Mutating a nanobody against an AraC/XylS-type helix-turn-helix protein

The target, from a Massilia sp. Root335 HTH araC/xylS-type domain-containing protein: MKTNLPLVGCRQLTLEFYKEKASVLRYIASAYTDPKLDMEVVVERTGANRYKINEVLKSGLGMTFTSYLNKLRLTEASRMLTEKSSAAVSEIAYFVGYANVPYFNKLFKEEFGSPPTEPLA

The starting nanobody, with both chains numbered sequentially and no antibody scheme applied: EVQLVESGGGLVQPGGSLRLSCVGSGRGFRYLILGWYRQAPGQEPEFLARIINANTFNYADSVKGRFTISRDLAKSTVYLQMDYLKPEDTAVYYCNARDVLKVRSAWGQGTQVTVSS

Predicted starting complex, target first:
Amino acid sequence: MKTNLPLVGCRQLTLEFYKEKASVLRYIASAYTDPKLDMEVVVERTGANRYKINEVLKSGLGMTFTSYLNKLRLTEASRMLTEKSSAAVSEIAYFVGYANVPYFNKLFKEEFGSPPTEPLA
Amino acid sequence: EVQLVESGGGLVQPGGSLRLSCVGSGRGFRYLILGWYRQAPGQEPEFLARIINANTFNYADSVKGRFTISRDLAKSTVYLQMDYLKPEDTAVYYCNARDVLKVRSAWGQGTQVTVSS
Repeated sequence: MKTNLPLVGCRQLTLEFYKEKASVLRYIASAYTDPKLDMEVVVERTGANRYKINEVLKSGLGMTFTSYLNKLRLTEASRMLTEKSSAAVSEIAYFVGYANVPYFNKLFKEEFGSPPTEPLA
Repeated sequence: EVQLVESGGGLVQPGGSLRLSCVGSGRGFRYLILGWYRQAPGQEPEFLARIINANTFNYADSVKGRFTISRDLAKSTVYLQMDYLKPEDTAVYYCNARDVLKVRSAWGQGTQVTVSS
């Protein structure tokens, strides 16, 4: 499918090289709302060992597993806060996988520069 | 989905400076992971810098201290300030935006930077 040289070259060198890495990222992205998701679960479900998982995350995204999990959860929370004005902050925190609302609030502010009631920062 | 357009490339003398801009269209710019890459002819593409969030930035060792990534959320724009440019910085520079909820990222078309006397 990749026919144009500039597009194919850029996609080939960046995206296709990480094809195997995408399967680990895809699993985590499918499971992040489960509050029990941790590295051990990812190892069991993907068959990748901790070294491979950490390598995928660091080389591809520059993040640790915990940072990536939080990025997924907080990004979805930000989207929900923008689109679902009637949902309580605590309900959104729970939905994305957090059980501790003060902790969610702290992480959200660290991520976006403002608390969940002010998503612009 | 976001579309990206780079600008600001050109010819510059060694030791000079240049600022690249990448304007995004679409929603959700504030939660995107934003980055810059480059590719010189005959070379593998090279990661340069990324903004993961308001407080977390990564730089390749080859450009640390000379290049600075920044963003302006109001203008949906990510910048790469390049100082102390060297001939080996000659390449096509690409910006990238990734929504972690999606597998694929968006790429710009690239802007040429040439460092030569």

The site was mostly helical. CDR1 and CDR3 met around target Lys71 and Thr75, CDR2 reached target Met63, Glu110 and Glu111, and the framework rested against target Cys10 and Leu13. Every structure and binding outcome here was computed, not measured.

The first mutant combined R30L and L101Y. In CDR1, Arg30 had grazed target Phe112, Pro119 and Leu120, while Leu101 in CDR3 had packed against target Tyr32, Thr75 and Glu76. Taken together, the mutations appeared to strongly disfavor predicted binding. No reliable pose emerged. Tyrosine may have been too bulky there, but its effect was not isolated.

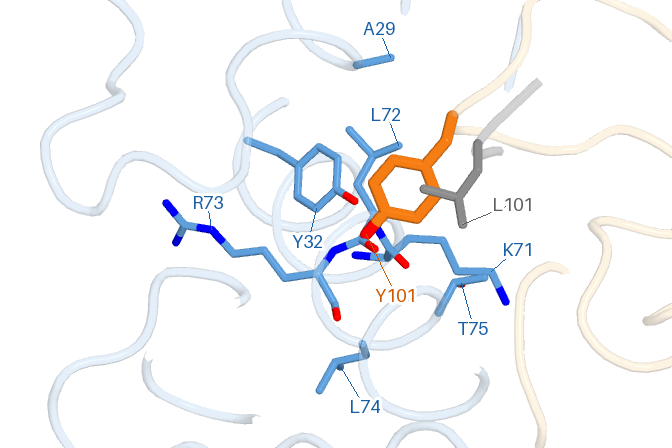
L101Y overlaid on the earlier pose near target Tyr32, Leu72 and Thr75, with the old side chain gray, the new one orange and target residues blue. Dashes in these pictures mark polar contacts in a single prediction; some don't hold up in repeat predictions, and the text doesn't count them.

R30A and S105V replaced the same lightly engaged arginine and a CDR3 serine with no consistent target contact. As for this pair, the binder was predicted to bind about as well as before, so the start remained the current lead. Ala30 brushed target Lys71 and Val105 packed against target Tyr18. The arginine seemed dispensable at this stage.

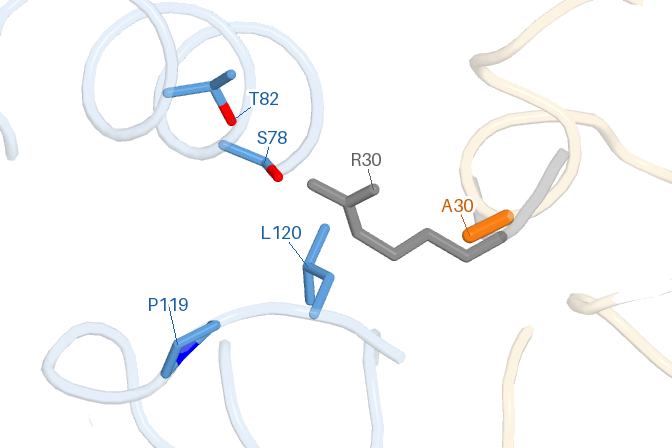
R30A near target Ser78, Thr82, Pro119 and Leu120.

I52H and A54D changed CDR2. Ile52 had rested on target Met63 and made a backbone hydrogen bond to target Lys71, while Ala54 had skimmed target Glu110 and Glu111. After these mutations, predicted affinity was far lower. The nanobody could not be placed with confidence. Aspartate beside two glutamates could have been repelled, and histidine may have suited the methionine poorly.

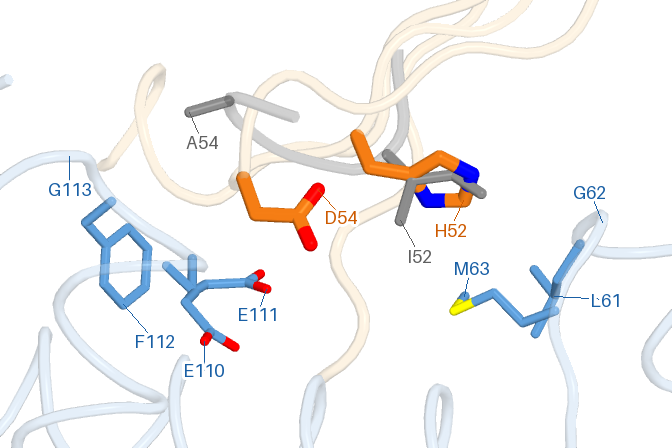
I52H and A54D overlaid on the earlier pose near target Met63, Glu110 and Glu111.

A54V and N55S changed that alanine and its neighbor Asn55, which had hydrogen-bonded to the backbone of target Glu110. With both, modelled binding came out stronger, and this mutant became the current lead. The pose shifted: Val54 packed against target Glu111 and Phe112, Ser55 only brushed target Glu110, and binder Tyr31 gained packing and a hydrogen bond with target Ser78. Valine's extra nonpolar surface plausibly helped, though neither mutation was tested alone.

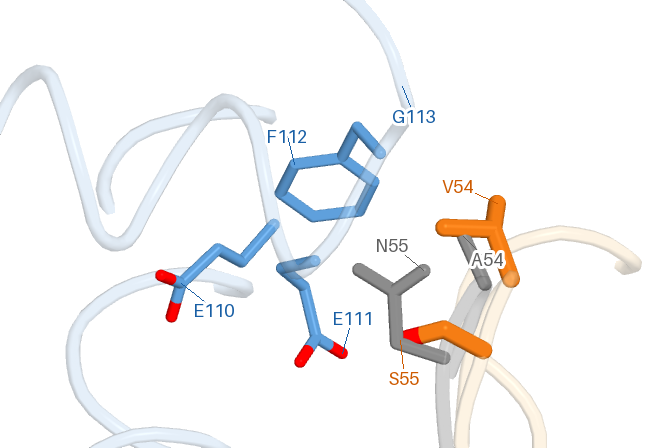
A54V and N55S beside target Glu110, Glu111 and Phe112.

N53P and V54M came next. Binder Asn53 had packed against and hydrogen-bonded to target Glu111, and Val54 had touched target Glu111 and Phe112. As a pair, they were predicted to disfavor binding heavily. There was no trustworthy pose to inspect. Proline cannot donate a hydrogen bond and restricts the backbone, so it may have disrupted the loop, or methionine may have crowded it.

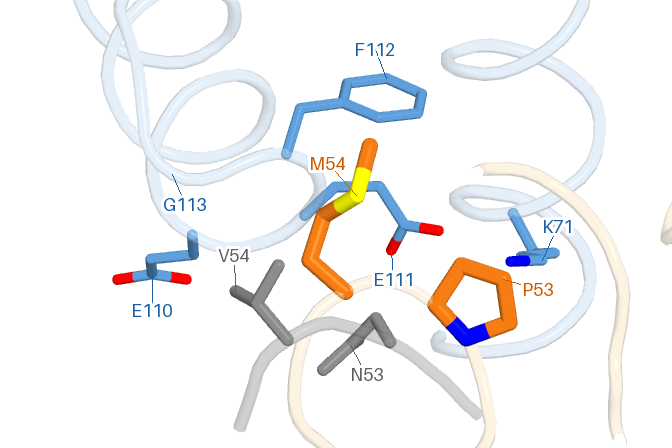
N53P and V54M overlaid on the earlier pose near target Lys71, Glu111 and Phe112.

I33L and R50F altered CDR1's Ile33, then in marginal contact with target Leu61, Met63 and Lys71, and CDR2's Arg50, which lay against target Leu61. This binder ended up with much worse computed binding. Its placement was uncertain, leaving no contacts to explain the loss.

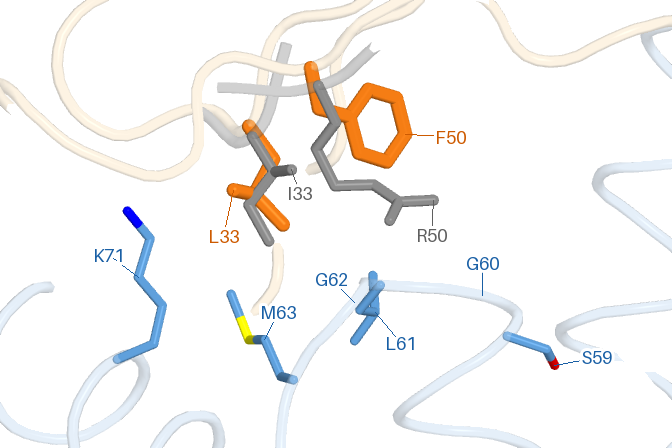
I33L and R50F near target Leu61, Met63 and Lys71.

N58Q lengthened a CDR2 side chain that had only just reached target Leu61 and Gly62. After N58Q, predicted affinity was higher, and the mutation joined the current lead. Gln58 packed against target Gly62 and hydrogen-bonded to its backbone, although binder Tyr31 lost its backbone bond to target Lys71. The extra methylene probably brought the amide within reach of the exposed main chain of this target loop.

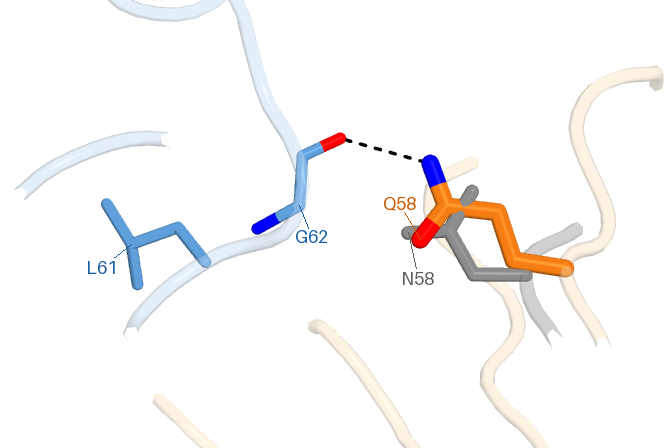
N58Q beside target Leu61 and Gly62.

I52L swapped in an isomer of the isoleucine that touched target Met63 and Lys71. With I52L, modelled binding came out about equal to the current lead, and the mutation was not kept. Leu52 preserved both the packing and the backbone hydrogen bond, suggesting that either branching pattern could fit there.

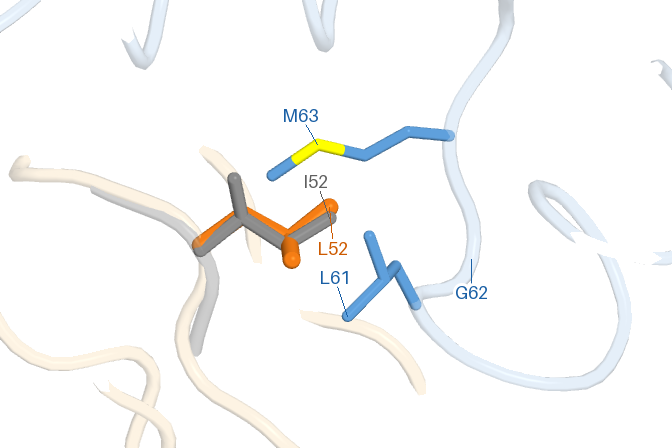
I52L near target Leu61, Gly62 and Met63.

L101T replaced the CDR3 leucine nestled among target Tyr32, Leu72, Thr75 and Glu76. Taken on its own, L101T appeared to sharply disfavor computed binding. Thr101 merely grazed target Leu72 and Arg79, and binder Val103 lost its packing with target Leu25. Threonine was probably too short and polar to fill the space leucine had occupied.

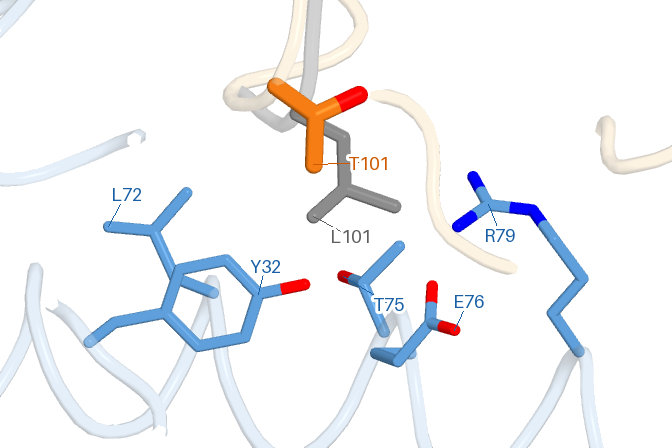
L101T among target Tyr32, Leu72, Thr75, Glu76 and Arg79.

V103I enlarged a CDR3 valine that lay against target Tyr18, Leu25 and Arg26. As for V103I, the binder was predicted to bind worse. Of those partners, Ile103 kept only Arg26. Elsewhere some contacts formed, but binder Tyr31 lost target Ser78, and binder Arg30 lost a hydrogen bond it had acquired to the backbone of target Ala121. The added bulk may have nudged the wider interface.

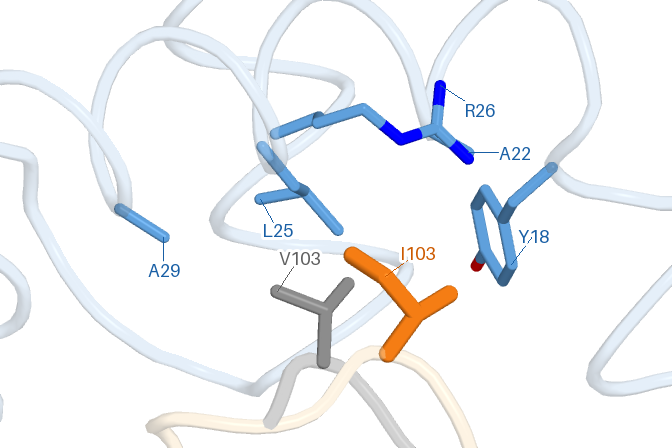
V103I near target Tyr18, Leu25 and Arg26.

R104E reversed the charge of a CDR3 arginine that had hardly touched target Tyr18. After R104E, expected affinity was much lower. Glu104 only skimmed target Leu15, and CDR1 again lost its bonds to target Ser78 and Ala121 while gaining others. The local contacts did not explain so large a drop, though longer-range electrostatics might have contributed.

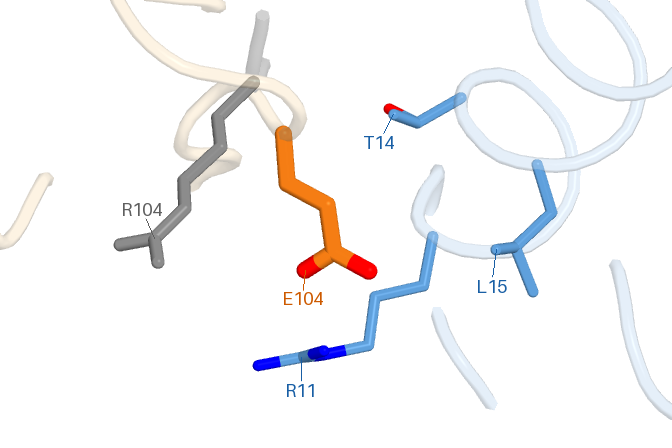
R104E near target Arg11, Thr14 and Leu15.

R98F and L101M both fell in CDR3. Arg98 had hydrogen-bonded to the backbone of target Gly60, and Leu101 had contacted target Tyr32, Leu72, Thr75 and Glu76. With these mutations, predicted binding came out stronger than for the current lead, and both were carried forward. Phe98 packed against target Leu61, while Met101 kept all of leucine's partners except Glu76. Binder Arg50 and Ser55 gained hydrogen bonds to the target backbone at Leu61 and Glu110, and binder Tyr31 regained its bond to target Lys71. Nonpolar cover from the ring or methionine's flexibility could have been responsible.

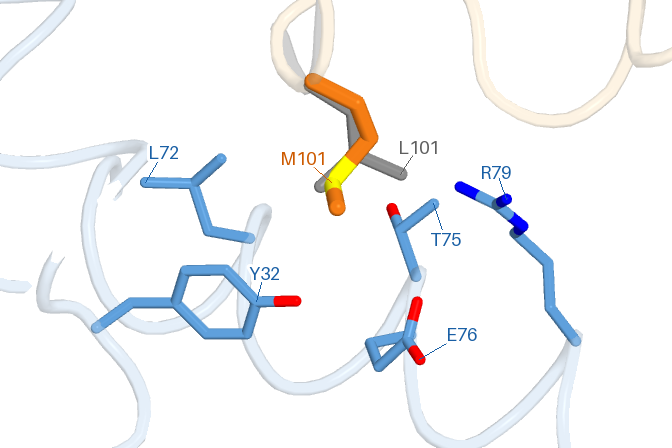
L101M among target Tyr32, Leu72, Thr75 and Glu76.

Y31D and I33Q changed CDR1. Tyr31 had packed against target Thr75, Ser78, Arg79 and Phe112, with hydrogen bonds to target Ser78 and Lys71, and Ile33 had leaned on that lysine. Taken together, they appeared to disfavor modelled binding. Asp31 retained only target Thr75. Gln33 bonded to the backbone of target Leu61, but CDR2 lost interactions with target Leu61, Met63 and Glu111. Losing the broad aromatic surface was a likely cost.

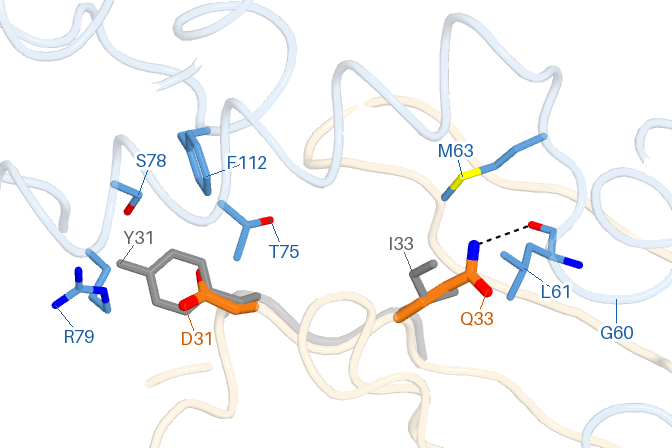
Y31D and I33Q near target Leu61, Thr75, Ser78 and Phe112.

R30E and Y31D changed that tyrosine along with binder Arg30, which by then packed against target Phe112 and Leu120 and bonded to the backbone of target Ala121. Here the binder ended up with worse predicted binding. Glu30 found no lasting partner, and Asp31 again held only target Thr75. The shared Y31D was a plausible cause of both declines, though it was never tested alone.

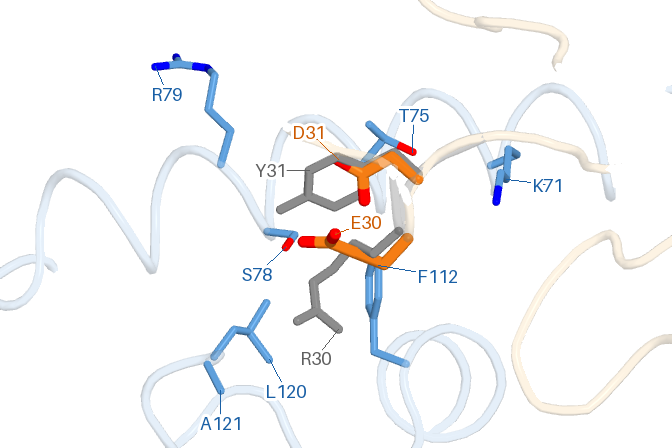
R30E and Y31D near target Thr75, Phe112, Leu120 and Ala121.

Y31F and R50Y removed the hydroxyl from the tyrosine bonded to target Ser78 and replaced the arginine that packed against target Leu61 and bonded to its backbone. After both, computed affinity was far lower. The pose shifted, and although both new rings kept packing, those hydrogen bonds vanished, as did Tyr31's contact with target Arg79. The polar links may have mattered, and both mutants with an aromatic residue at binder position 50 had fared very poorly.

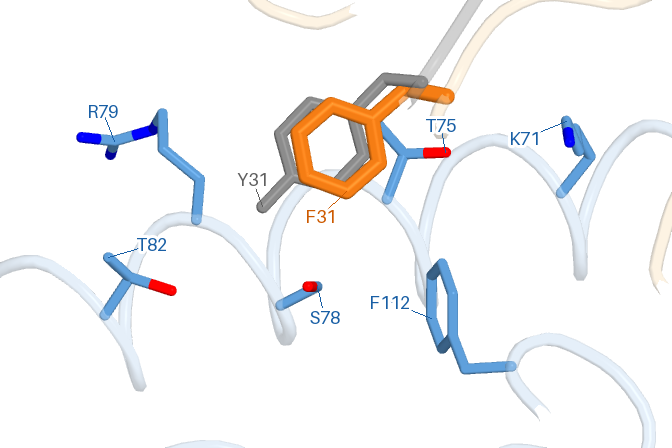
Y31F among target Thr75, Ser78, Arg79 and Phe112.

V100Y and V103T replaced two CDR3 valines, the first resting on target Tyr68, Lys71 and Leu72, the second on target Leu25 and Arg26. With this pair, predicted binding came out weaker than for the current lead. Tyr100 hydrogen-bonded to target Thr75 but gave up target Tyr68 and Leu72, while Thr103 kept valine's partners. Binder Tyr31, Arg50 and Val54 lost hydrogen bonds, so the larger ring may have disturbed the other loops.

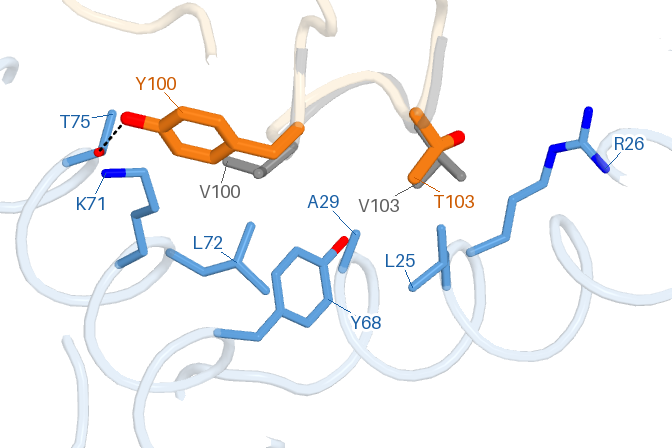
V100Y and V103T near target Leu25, Arg26, Tyr68 and Thr75.

M101D and V103E put acids where binder Met101 had touched target Tyr32, Leu72 and Thr75, and binder Val103 had touched target Leu25 and Arg26. Together they were predicted to disfavor binding strongly. Glu103 formed a salt bridge with target Arg26, but Asp101 only brushed target Ala29 and Leu72. Lost packing and the cost of stripping water from charged groups probably outweighed the ion pair.

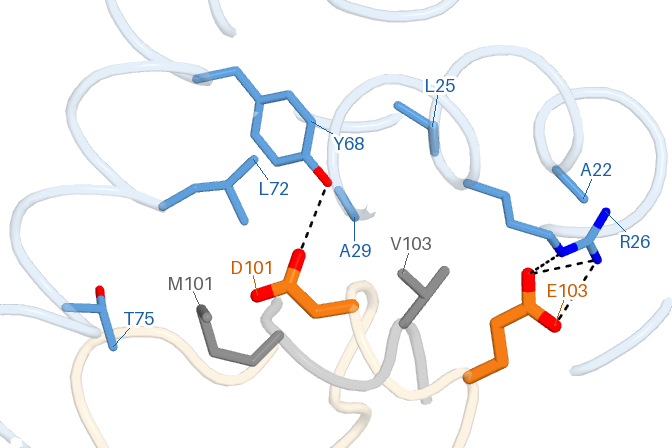
M101D and V103E near target Leu25, Arg26, Ala29 and Leu72.

The best design overall carried A54V, N55S, N58Q, R98F and L101M. Its interface was confidently modelled, and its predicted binding was far better than the start's.

Its sequence: EVQLVESGGGLVQPGGSLRLSCVGSGRGFRYLILGWYRQAPGQEPEFLARIINVSTFQYADSVKGRFTISRDLAKSTVYLQMDYLKPEDTAVYYCNAFDVMKVRSAWGQGTQVTVSS

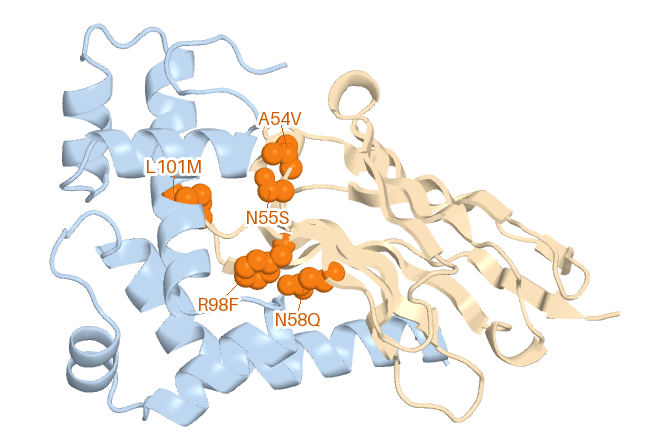
The whole final complex, with the target pale blue, the binder pale orange and side chains that differ from the start as orange spheres.

The predictions favored nonpolar CDR3 side chains of the appropriate size against the target helices: leucine or methionine at binder position 101 and compact valines at 100 and 103. Binder Phe98, introduced together with Met101, covered target Leu61. In CDR1 they favored Tyr31, offering both a broad ring and a hydrogen bond to target Ser78. In CDR2 they favored isoleucine or leucine at 52, Val54 paired with Ser55, and polar Arg50, Asn53 and Gln58 to bond with target Leu61, Glu111 and Gly62, respectively.

The clearest things to avoid, from single mutations, were threonine at binder position 101, isoleucine at 103 and glutamate at 104. Paired mutations argued less directly against aspartate at 31, 54 or 101, proline at 53, and aromatic rings at 50, 100 or 101. In these models, a new hydrogen bond or salt bridge did not rescue mutants that gave up established packing.